Q: How can a nanobody grip a surface where glycines offer little but backbone, flanked by flexible lysines and polar side chains that are content in water? That is the problem posed by this site on an Ig-like domain-containing protein from Euacanthomorphacea.

The target sequence: MSLSTGPAVLLLMTLGVLSAEEKDYLEVLYPQSAITAAVGSSAKLSCVANYDLRKCGVVHVVWHKMPELSNKGTELMDPMKYFTTVNETIIENNLRKRQVVTEITKVEKADSGRYQCKAKCDSGEGAMGHFITIKVQGRRFF

The starting nanobody: EVQLVESGGGLVQAGGSLRLSCVASGIIIGDYWMAWYRQPPGNERDWVATIDGDDGWAADSVKGRFTVSRDNAKNTLYLQMNSLEPEDTATYYCWDFYNKIWGQGTLVTVSS

A: It needs to cover the flat stretches and replace the water it displaces with polar partners. Everything said here about structures and binding comes from computed predictions, not measurements. Numbering runs sequentially along each chain, without an antibody scheme. Each trial modifies the incumbent, the best design so far.

Q: What does W33F do in the binder's CDR1?

A: The predicted effect is strongly negative. W33 lies against the target's K118, G126 and M128, whereas the variant has no reliable placement. Phenylalanine is aromatic too, but its single ring probably covers too little of this patch.

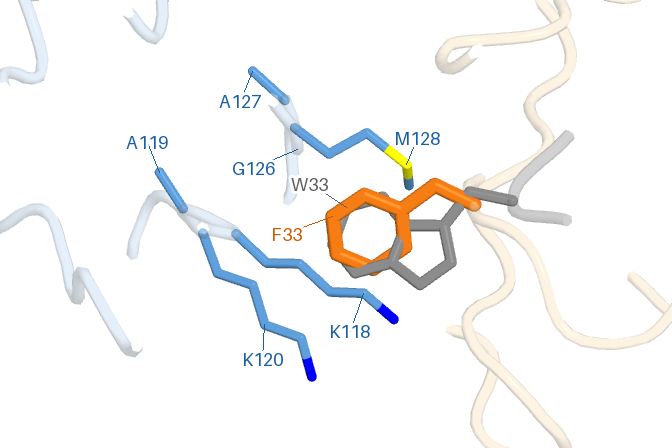
W33F near target K118, G126 and M128, with the old side chain gray, the new one orange and target residues blue. Here and below, any dashes link polar atoms that lie close in one sampled model; the discussion ignores those that don't recur across predictions.

Q: What about D31E in CDR1, D52P in CDR2 and K100R in CDR3 together?

A: They have a large negative predicted effect. D31 hydrogen-bonds to the target's S70 and N71 backbone, while D52 grazes target K72 and K100 grazes target M128. The variant's position is uncertain. Glutamate may overreach or proline may strain CDR2, but the substitutions cannot be separated here.

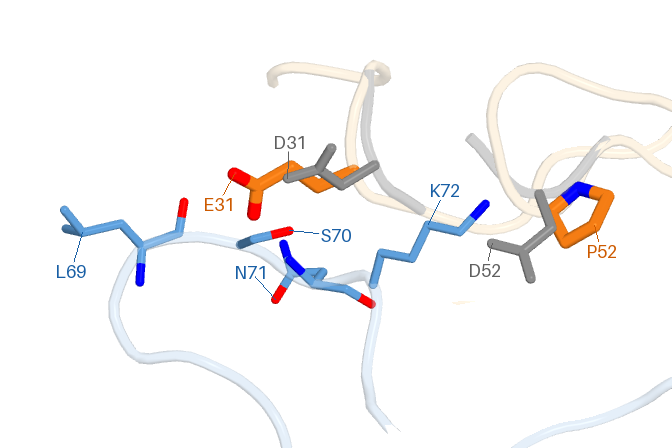
D31E and D52P laid onto the earlier design's pose, beside target S70, N71 and K72.

Q: And F97I in CDR3?

A: Here the predicted effect is negative. F97 rests on the target's G126, A127 and M128. Isoleucine loses G126, and the binder shifts, with its W47 reaching target S123 and its Y98 reaching M128. A flat ring seems to suit the exposed glycine better than a branched chain.

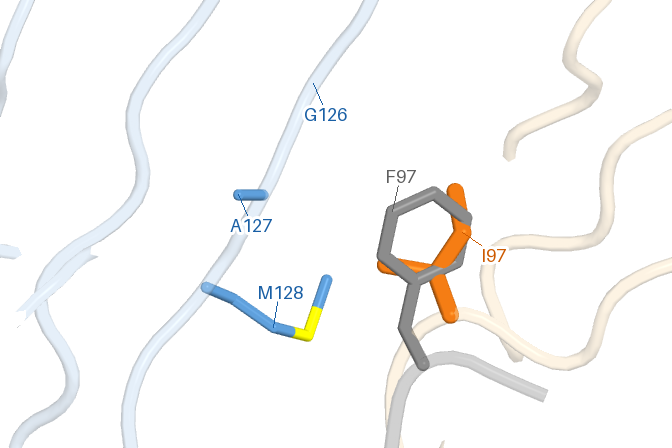
F97I beside target G126, A127 and M128.

Q: How does D52Y fare?

A: Its predicted effect is sharply negative. D52 only brushes the target's K72, and with tyrosine no dependable arrangement emerges. So light a contact hardly explains the result, though added bulk or the loss of negative charge near a lysine might.

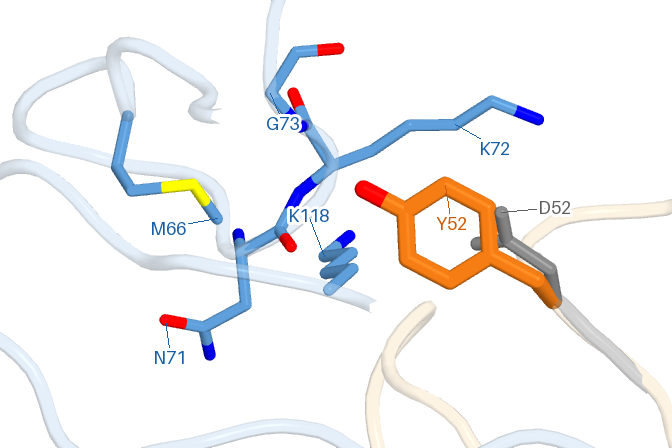
D52Y laid onto the earlier design's pose, near target N71, K72 and K118.

Q: What follows from D31T?

A: A negative effect is predicted. Aspartate hydrogen-bonds to both target S70 and the N71 backbone. Threonine still touches and bonds to N71, but loses S70 as the binder moves. One hydroxyl apparently cannot do the work of a carboxylate on this loop.

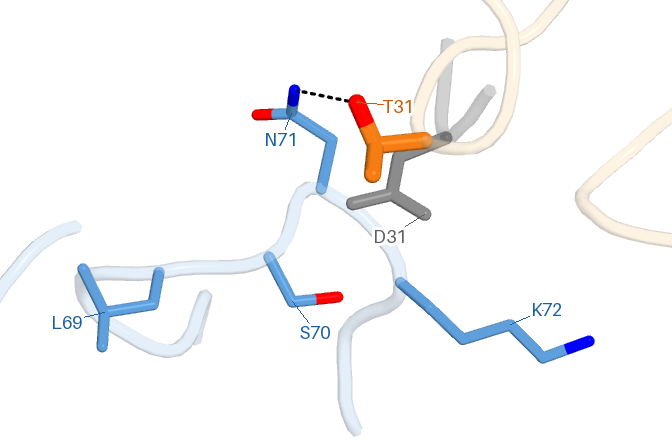
D31T beside target S70, N71 and K72.

Q: And W33H?

A: The predicted effect is negative, and large. Tryptophan's contacts with target K118, G126 and M128 give way to an unsettled complex. Histidine offers a ring nitrogen but much less surface, which again suggests that breadth matters.

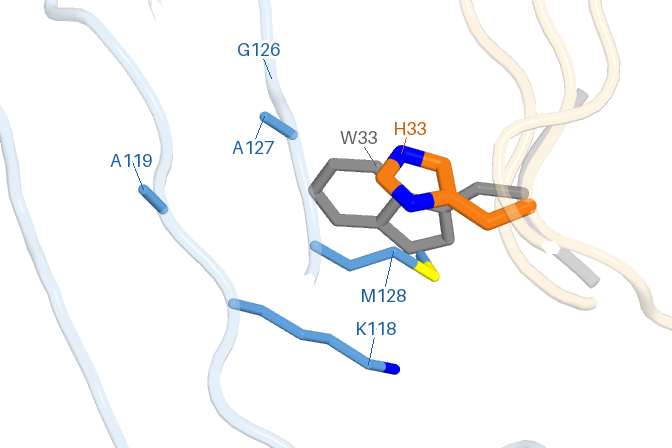
W33H laid onto the earlier design's pose, near target K118, G126 and M128.

Q: What happens with D31L, Y32L and D52I?

A: Together their predicted effect is strongly negative. The binder's D31 and Y32 hydrogen-bond to the target's S70–N71 loop, with D52 close to target K72. None of the new side chains can form such bonds, and the variant finds no clear position. Hydrocarbon may suit this polar loop poorly, though no single substitution can be blamed.

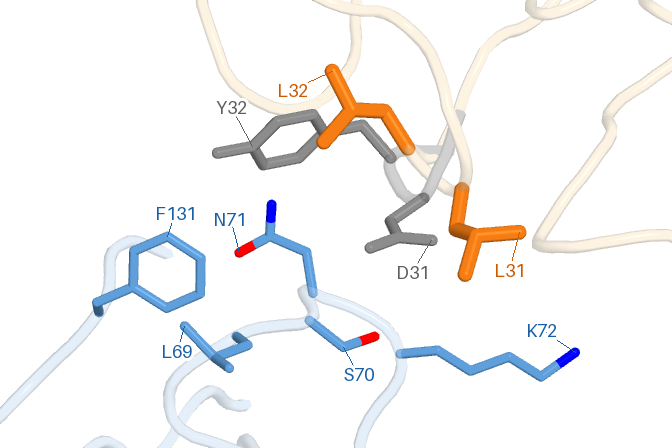
D31L and Y32L laid onto the earlier design's pose, near target S70, N71 and K72.

Q: What about F97Y, Y98Q and N99R, all in CDR3?

A: The predicted effect is positive, and this variant becomes the incumbent. The binder shifts, with Y97 keeping phenylalanine's contacts to target G126, A127 and M128. Y98 touched only target F131, whereas Q98 also meets M128 and hydrogen-bonds to target Q116. Position 99 has no lasting contact before or after. The new bond is a plausible contributor, but the credit belongs to the set.

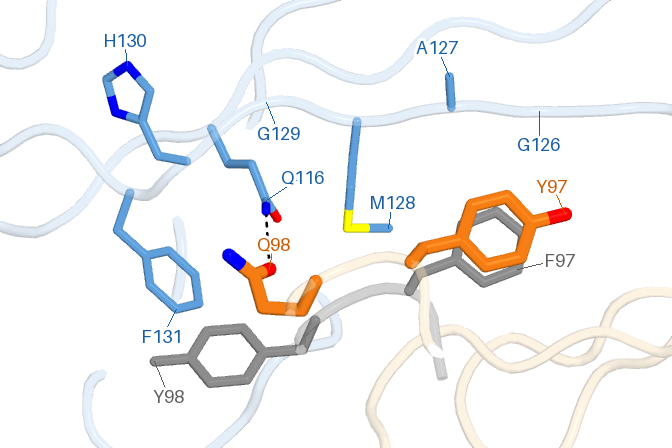
F97Y and Y98Q near target Q116, G126, M128 and F131.

Q: What does W57A do in CDR2?

A: It has a strongly negative predicted effect. W57 leans on the target's K120 and G124 and hydrogen-bonds to the G124 backbone. Alanine holds none of this, and the salt bridge from binder D55 to target K72 also disappears. Binder W33 picks up target K120 and A127, and W47 picks up S123, but these apparently cannot replace an indole that supplies both surface and a hydrogen-bond donor.

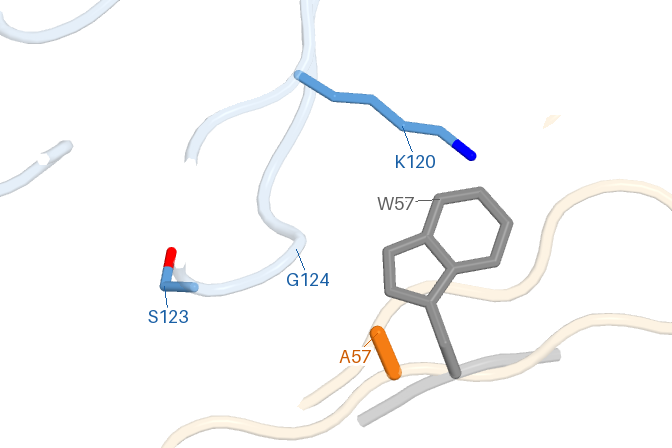
W57A beside target K120, S123 and G124.

Q: And D31F?

A: The effect is predicted to be very negative. D31 touches and hydrogen-bonds to target S70 and N71, while phenylalanine merely skims them. The binder shifts, and its Y32 loses a hydrogen bond to N71. As with threonine, the loss of the carboxylate is a likely cause, perhaps compounded by bulk.

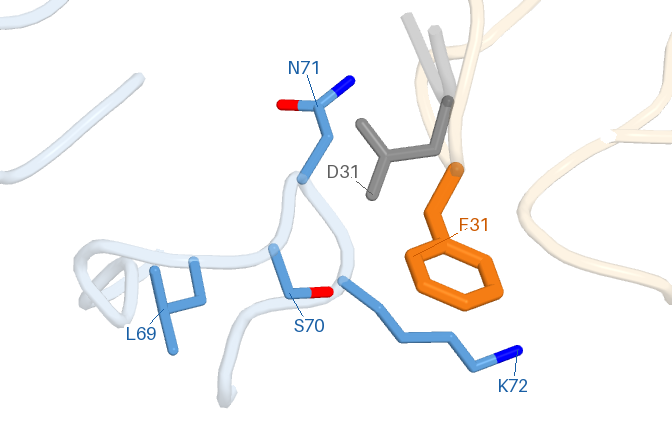
D31F beside target S70, N71 and K72.

Q: How do Y32I, W33Q and D52S fare together?

A: Their predicted effect is heavily negative. They replace the binder's Y32 bond to target N71, its W33 cover over K118, G126 and M128, and its slight D52 contact with K72. No trustworthy placement results. Losing W33 could suffice, given the earlier trials, but this one does not isolate it.

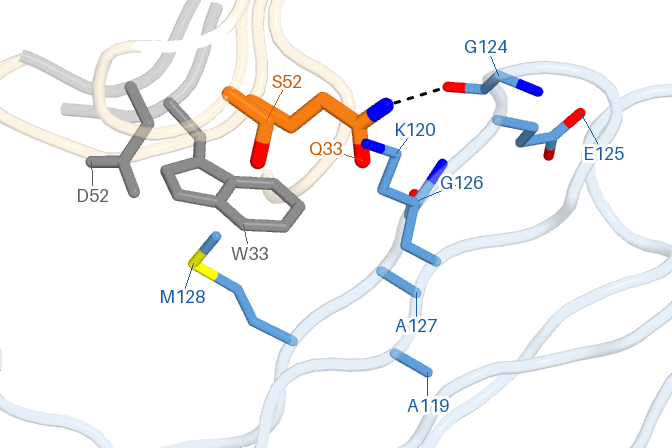
W33Q and D52S near target K120, G126 and M128.

Q: What about Y32G?

A: A positive effect is predicted, so Y32G joins the three CDR3 substitutions in the incumbent. Tyrosine touched and hydrogen-bonded to target N71, which glycine scarcely reaches. The binder shifts, and its D31 stops pressing against N71, though the backbone hydrogen bond survives. These losses do not explain the gain. Possibly glycine's flexibility or small size lets CDR1 settle more comfortably.

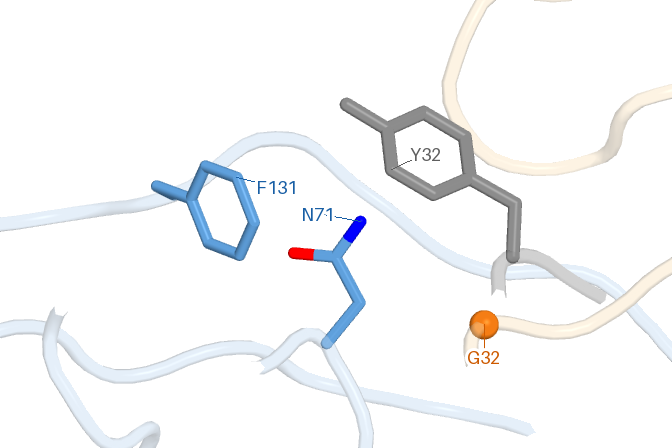
Y32G near target N71 and F131.

Q: What does W33F do in this incumbent?

A: Again the predicted effect is strongly negative. W33 still covers target K118, G126 and M128, and phenylalanine leaves the binder's position unresolved. The apparent need for the larger ring persists with glycine next door.

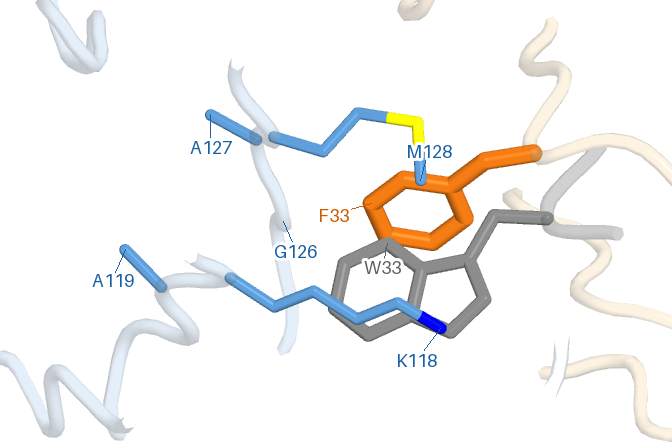
W33F beside target K118, G126 and M128.

Q: And W33F combined with G30S in CDR1 and K100R?

A: The combination has a large negative predicted effect. Binder G30 has no persistent target contact, W33 covers its usual patch, and K100 now hydrogen-bonds to the target's M128 backbone. The variant cannot be placed with confidence. W33F does as much alone, so the other substitutions evidently fail to rescue it.

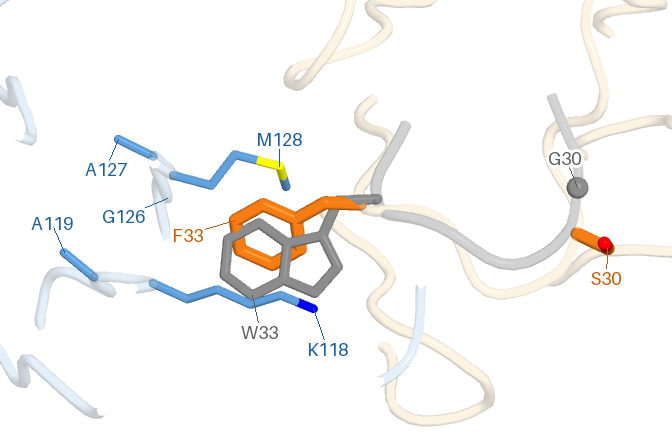
W33F and G30S, with target K118, G126 and M128.

Q: What does K100R do by itself?

A: The predicted effect is neutral, and the incumbent keeps lysine. Both side chains hydrogen-bond to the target's M128 backbone, so either long, positively charged donor seems adequate.

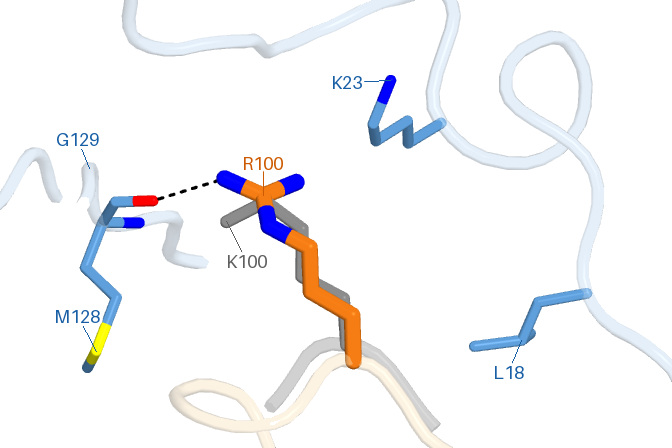
K100R near target M128 and G129.

Q: Which design is best overall?

A: The one carrying Y32G, F97Y, Y98Q and N99R. It is predicted to be far better than the start, with moderate confidence in its interface. Its D52 now joins D55 in forming salt bridges to target K72, while the starting bridge from binder E44 to target K55 is absent.

Its sequence: EVQLVESGGGLVQAGGSLRLSCVASGIIIGDGWMAWYRQPPGNERDWVATIDGDDGWAADSVKGRFTVSRDNAKNTLYLQMNSLEPEDTATYYCWDYQRKIWGQGTLVTVSS

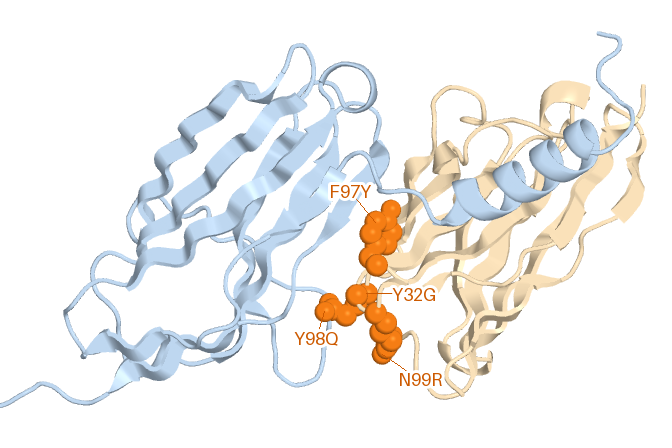
The final complex, with the target pale blue, the binder pale orange and side chains that differ from the start as orange spheres.

Q: What does this target want from a binder?

A: The predictions favor broad aromatic side chains over the target's glycine-bearing strand and neighboring lysines: tryptophan at binder positions 33 and 57, and a ring at 97. The framework's Y37 and W47 also contact target E125, though neither is tested by substitution.

Around the target's S70–K72 loop, they favor aspartate at binder position 31, with D52 and the untested D55 pairing with K72. At 32, glycine is preferred to tyrosine despite making less contact. In CDR3, Q98 supplies a hydrogen bond to target Q116 as part of a favorable set, and position 100 accepts lysine or arginine.

The predictions argue against shrinking either of the tryptophans at 33 and 57, trading the ring at 97 for isoleucine, or replacing the aspartates at 31 and 52 with bulky, uncharged side chains.